# Side-chain swaps in an antibody against a HARP domain

The target is the HARP domain of the Caenorhabditis elegans SWI/SNF-related matrix-associated actin-dependent regulator of chromatin subfamily A-like protein 1 homolog.

Target sequence: PTSLIKPTIGVKLKLDIGDRIKIEFYPFHSAVIDLIKQVPSRNYDPAKRSWTVASSDHITISNILKNATAVKVELEPLP

Starting antibody Fv, numbered sequentially along its heavy (H:) and light (L:) chains: VH: QVQLQQSGPRLVRPSQTLSLTCAISGDSLSSTNYDWSWIRQSPSRGLEWLGRTFVYGSPYNDYAVSVKSRITVNPDTSRNQFTLQLNSVTPEDTALYYCARAYEGGRGVEFDYWGQGTLVTVSS VL: QSALTQPASVSGSPGQSITISCTGTSSDIGDYFGFSWYQQHPDKAPKVLLYDVSQRASGVSSRFSGSKSGNTASLTISGLQAEDQADYHCSSLTKGNLLVFGGGTKLTVL

Predicted complex (target, then binder):
Amino acid sequence: PTSLIKPTIGVKLKLDIGDRIKIEFYPFHSAVIDLIKQVPSRNYDPAKRSWTVASSDHITISNILKNATAVKVELEPLP
Amino acid sequence: QVQLQQSGPRLVRPSQTLSLTCAISGDSLSSTNYDWSWIRQSPSRGLEWLGRTFVYGSPYNDYAVSVKSRITVNPDTSRNQFTLQLNSVTPEDTALYYCARAYEGGRGVEFDYWGQGTLVTVSS
Amino acid sequence: QSALTQPASVSGSPGQSITISCTGTSSDIGDYFGFSWYQQHPDKAPKVLLYDVSQRASGVSSRFSGSKSGNTASLTISGLQAEDQADYHCSSLTKGNLLVFGGGTKLTVL
Repeated sequence: PTSLIKPTIGVKLKLDIGDRIKIEFYPFHSAVIDLIKQVPSRNYDPAKRSWTVASSDHITISNILKNATAVKVELEPLP
Repeated sequence: QVQLQQSGPRLVRPSQTLSLTCAISGDSLSSTNYDWSWIRQSPSRGLEWLGRTFVYGSPYNDYAVSVKSRITVNPDTSRNQFTLQLNSVTPEDTALYYCARAYEGGRGVEFDYWGQGTLVTVSS
Repeated sequence: QSALTQPASVSGSPGQSITISCTGTSSDIGDYFGFSWYQQHPDKAPKVLLYDVSQRASGVSSRFSGSKSGNTASLTISGLQAEDQADYHCSSLTKGNLLVFGGGTKLTVL
């Protein structure tokens, strides 16, 4: 086992309807949810099983993800 | 149709290693958004999640705190199966062991396919 | 294990509605209550009923519904039938990306 290696989570940000940014991540990891929940504008849609934040929080969510400590995040930002 | 078929010994002596295999048909161990777990059930503890392996992309394993020092879950993509190894067993490890596929996404996990179960007795 | 608390047993009569609770502690579970529910008949593996609090798995009757308030998830079975007699388990994600189950609830249909 690689107990000293943090899992690497790929996170992709996409523009979504309503001036939102959709946050996709794989593999699934609850630490990413912890990071998303730091952003007050976050929303979860149970029907779509998707997380979004307001587009105005683009820099905020990007910085939170880049500074993650519990997992290694490989961030694919908005184009 | 996804099926999980378990195999392994049903009697293990204290201090030995419990080993079980879960063979997958109708799906791939490497499927996106799925991971593969071992869960056990006993009258005293109910269902107890033990650990999982996630194989797609950047692989990782997670283990329950209660067994973390003794457990290994090993994926074998060439045989499309995964194994449980639990070291240094005691009679408290006597339980019905299940493997299960889990969908992971959104904000949670659900175990949608389960193996048939293997009752393992740890006894002298 | 103690992170999710369920009543040990619940009973109801055919045609009634019953509710089974699943309560998490805020230190371990509170932020991640995307609960799932499983039905288990004797000598059978558990079968998923609900995921993500309220979403029914494929082929599950609309008599099964789920909700959450604060740290407590609830499974409601309406129009209770004899075949609903089974054990019911809740599960959730904990902090640190680990999974837990509740202690289970035996439902008796009288």

Every structure and binding effect described here is predicted by computer rather than measured.

## CDR-H3 and the neighbouring loops

Round 1 swaps Y to E at position H:103 and R to H at H:107, two CDR-H3 residues that rest against target R49 and Y44, respectively. The pair is expected to hurt binding. No reliable pose emerges, so neither swap can be singled out from its contacts.

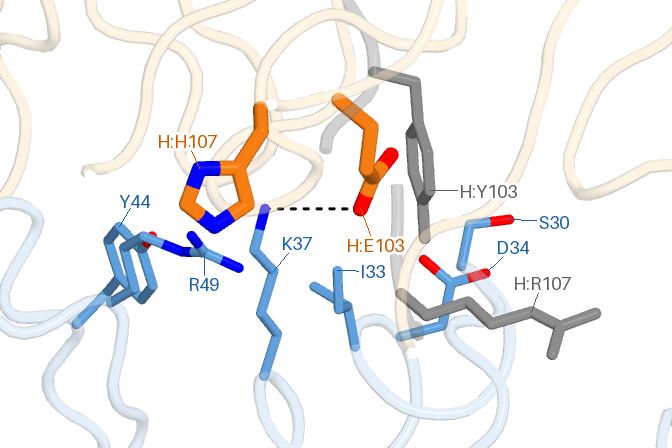
Y to E at H:103 and R to H at H:107 near target Y44 and R49, with the old binder overlaid on the new pose (old side chains gray, new orange, target blue). Throughout, dashed lines are the polar contacts of just the one model drawn; the discussion ignores those that don't recur across predictions.

Round 2 swaps R to L at H:107, beside target Y44, and Y to D at L:32, where the CDR-L1 tyrosine touches target I33 and hydrogen-bonds to D34. Predicted binding is about the same, so the start remains the running best. H:L107 keeps the Y44 contact, while L:D32 meets target W51 and forms a salt bridge with K37, perhaps offsetting the tyrosine's loss.

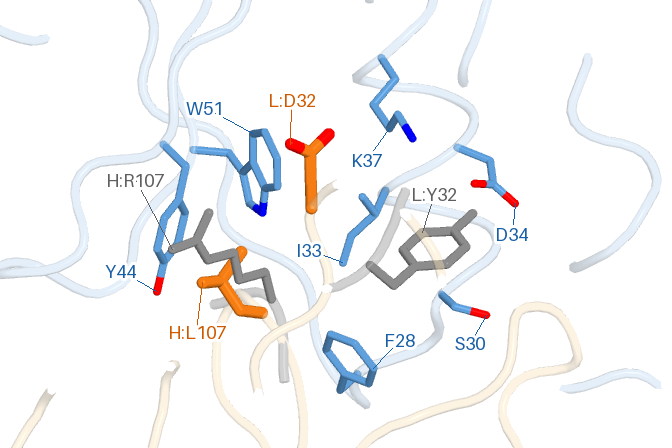
R to L at H:107 and Y to D at L:32, with target K37, Y44 and W51.

Round 3 combines Y to V at H:34, a CDR-H1 site without steady target contact, with R to H at H:107, next to target Y44. Together they are expected to neither help nor hurt. The H:V34 backbone hydrogen-bonds to target Y26, and H:H107 lies against I33, Y44 and W51. Since histidine is tolerated here, H:E103 becomes the likelier problem in round 1.

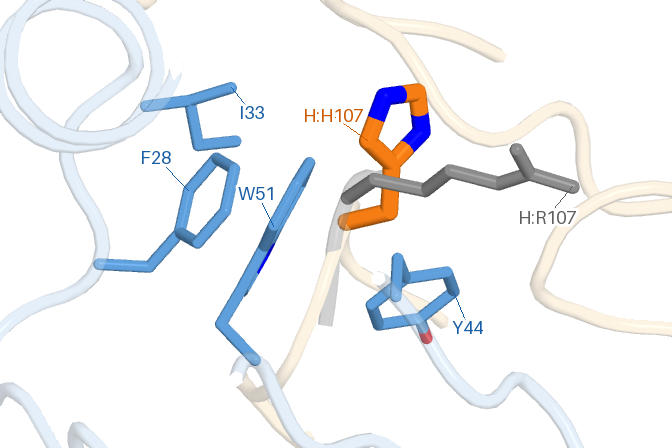
R to H at H:107, with target I33, Y44 and W51.

Round 4 swaps E to Q at H:104, which leans on target F28. The complex is predicted to be about as stable as the running best, and the swap is not kept. The neutral amide touches both P27 and F28 of the target, but gains and losses elsewhere may cancel.

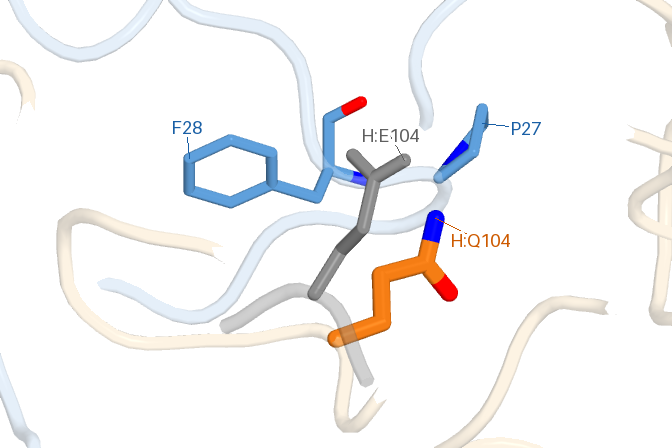
E to Q at H:104, with target P27 and F28.

## The CDR-H3 glycines

Round 5 swaps Y to L at H:60 and G to R at H:105. The CDR-H2 tyrosine contacts target P7 and P27 and hydrogen-bonds to the F28 backbone, while the glycine's backbone bonds to target R49. The variant is predicted to bind far more weakly. Its placement is uncertain, and either the lost ring or the added bulk could be responsible.

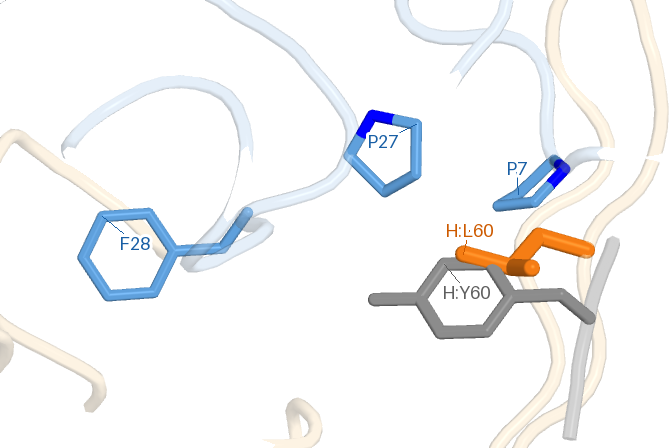
Y to L at H:60, with target P7, P27 and F28.

Round 6 swaps G to W at H:106, whose backbone hydrogen-bonds to target W51. This is predicted to destabilize the complex greatly. No dependable pose results, possibly because the loop has no room for an indole ring.

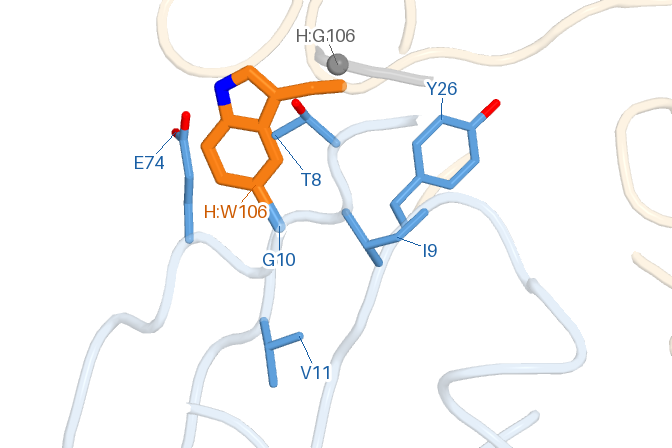
G to W at H:106, with target T8, Y26 and E74 and the old binder overlaid on the new pose.

Round 7 swaps G to W at H:105 and E to D at H:110. Both hold target R49, by a backbone hydrogen bond and a salt bridge, respectively. Weaker binding is predicted. The pose shifts: H:W105 lies against target R49 and bonds through its backbone to Y44, while H:Y103 and H:D110 lose R49. The tryptophan may displace the loop, or the shorter acid may fail to reach.

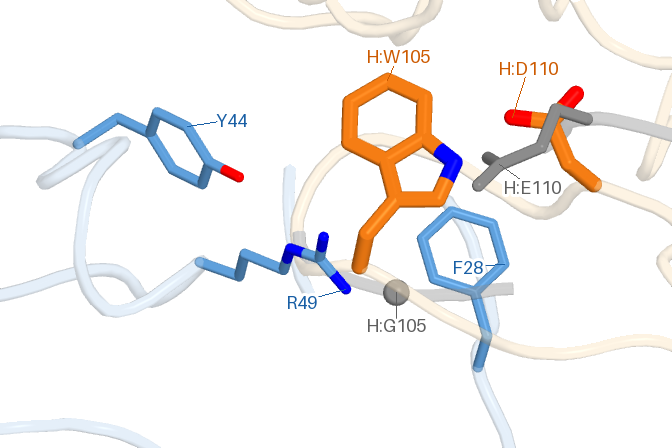
G to W at H:105 and E to D at H:110, with target F28, Y44 and R49.

## CDR-L3 and the heavy-chain loops

Round 8 swaps N to Q at L:97, a CDR-L3 residue that touches target H29 and S30 and hydrogen-bonds with S30. The swap is expected to hurt badly. The antibody cannot be placed with confidence; one extra methylene may push the amide out of hydrogen-bonding position.

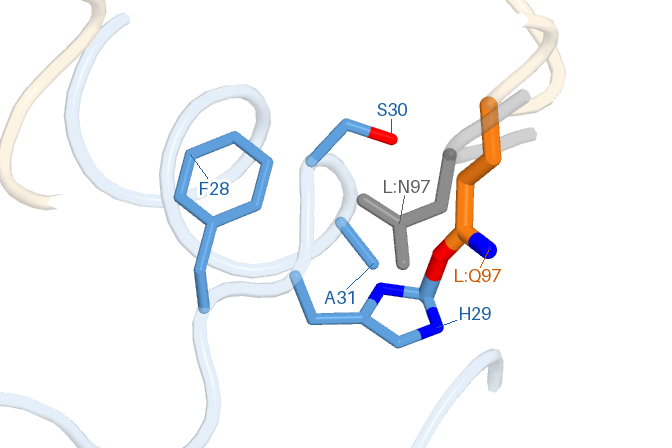
N to Q at L:97, with target F28, H29 and S30.

Round 9 swaps G to M at H:106, the backbone partner of target W51. This variant is predicted to bind much more weakly, and it lacks a trustworthy pose. A flexible side chain fares poorly just as tryptophan does, suggesting that the loop needs glycine's small size or backbone freedom.

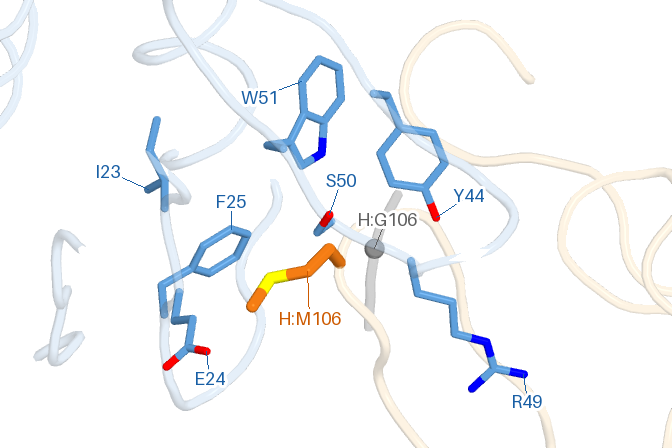
G to M at H:106, with target Y44, R49 and W51.

Round 10 swaps S to T at H:58, which touches target T8 from CDR-H2. Little change in binding is expected, and serine stays. The threonine makes no lasting target contact, so the T8 contact may matter little, or new contacts elsewhere may compensate.

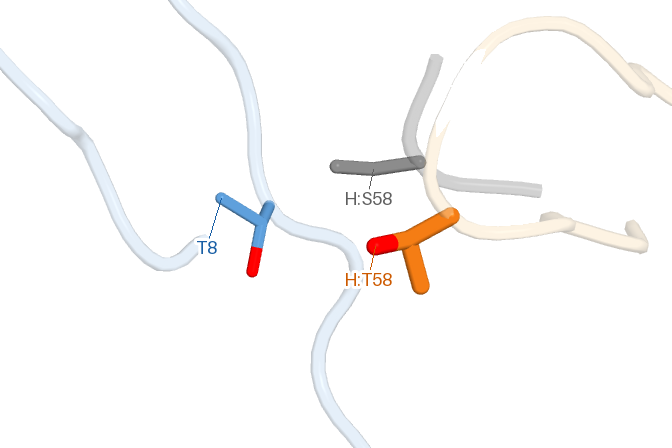
S to T at H:58, with target T8.

## Around target Y26 and F28

Round 11 swaps L to Q at L:93, where CDR-L3 meets target F28 and S30. The prediction is a strongly destabilized complex. With no reliable pose, the cause is uncertain, but a polar amide is plausibly a poor partner for the F28 ring.

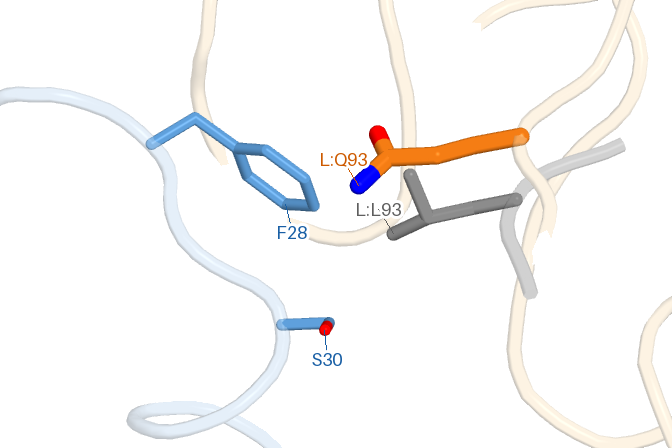
L to Q at L:93, with target F28 and S30.

Round 12 swaps E to Q at H:104, which contacts target F28, and V to Y at H:109, which only grazes it. The pair is predicted to stabilize the complex, giving a new running best. H:Y109 now presses against target F28, while H:Q104 touches P27 and F28 and hydrogen-bonds to the F28 backbone. Since glutamine alone changes little in round 4, the tyrosine probably makes the difference, alone or with it, by filling space that valine cannot.

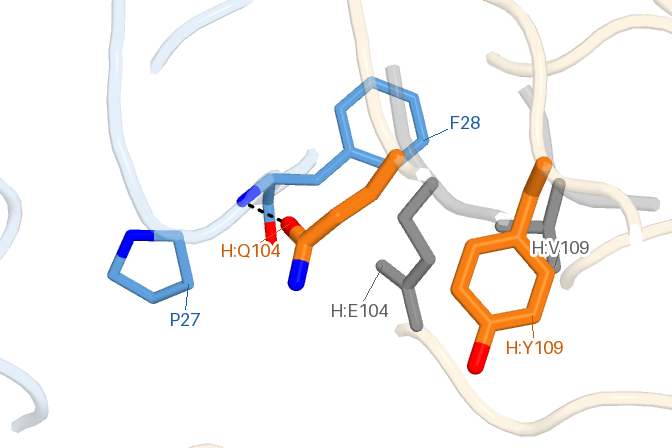
E to Q at H:104 and V to Y at H:109, with target P27 and F28.

Round 13 adds N to R at H:33, a CDR-H1 residue that brushes target Y26, and F to Y at H:54, a CDR-H2 residue covering target Y26 and P27. The variant is predicted to bind more tightly, and both swaps carry forward. H:R33 forms a salt bridge with target E24, H:Y54 keeps the ring's contacts, and H:Y56 gains a hydrogen bond to target E74. The new polar contacts may explain the gain, but neither swap is tested alone.

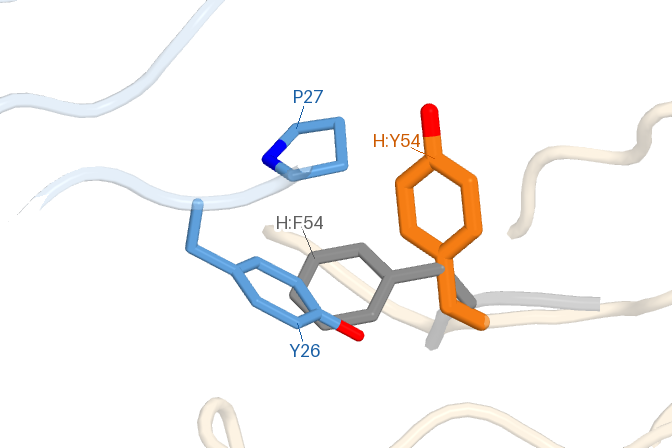
F to Y at H:54, with target Y26 and P27 and the old binder overlaid on the new pose.

## The light-chain contacts

Round 14 swaps Q to W at L:55, which meets target P46 from CDR-L2, and N to M at L:97, which now touches target F28 and bonds to its backbone. The pair is expected to hurt severely and is dropped. No clear pose remains. Methionine cannot reproduce asparagine's side-chain hydrogen bonds, which fits round 8, though the bulky tryptophan may contribute.

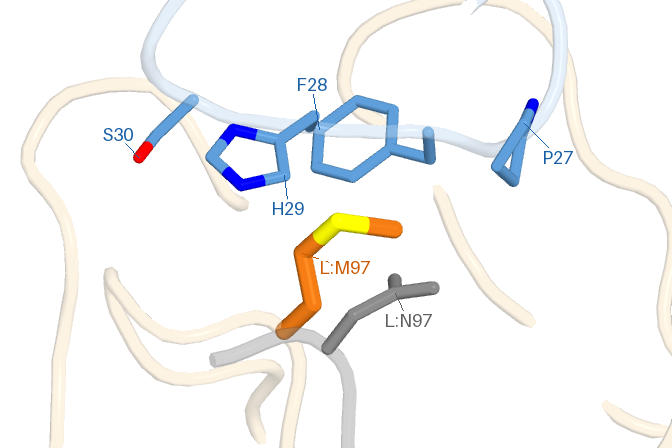
N to M at L:97, with target F28, H29 and S30.

Round 15 swaps L to I at L:93, against target F28. It is expected to help and joins the running best. Isoleucine touches the same residue, so the contacts do not explain the gain, though its different branching may fit the ring better.

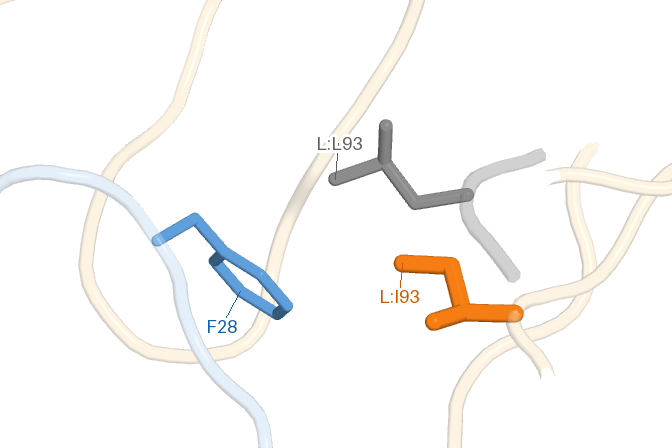
L to I at L:93, with target F28.

## The whole interface

The best design overall carries H:R33, H:Y54, H:Q104, H:Y109 and L:I93, and is predicted to bind far more tightly than the start.

Its sequence: VH: QVQLQQSGPRLVRPSQTLSLTCAISGDSLSSTRYDWSWIRQSPSRGLEWLGRTYVYGSPYNDYAVSVKSRITVNPDTSRNQFTLQLNSVTPEDTALYYCARAYQGGRGYEFDYWGQGTLVTVSS VL: QSALTQPASVSGSPGQSITISCTGTSSDIGDYFGFSWYQQHPDKAPKVLLYDVSQRASGVSSRFSGSKSGNTASLTISGLQAEDQADYHCSSITKGNLLVFGGGTKLTVL

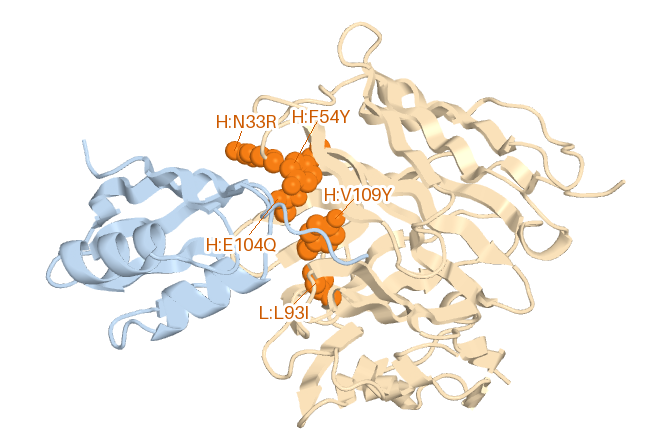
The final complex, with the target pale blue, the binder pale orange and side chains that differ from the start as orange spheres.

The predictions favor surrounding target F28 with aromatic H:Y109 and L:F33 and branched, nonpolar L:I93, while the amides of H:Q104 and L:N97 bond to its backbone. Target Y26 takes rings at H:54 and H:56, and target R49 takes H:Y103, L:Y51 and the acid H:E110. H:R33 is favored together with H:Y54, although its salt bridge is not among the final contacts. H:58 and H:107 appear more tolerant of change.

The predictions argue against enlarging H:G106, lengthening L:N97 or placing a polar amide at L:93. Less certainly, because those swaps come in pairs, they also favor keeping H:Y60, H:Y103, H:G105 and H:E110.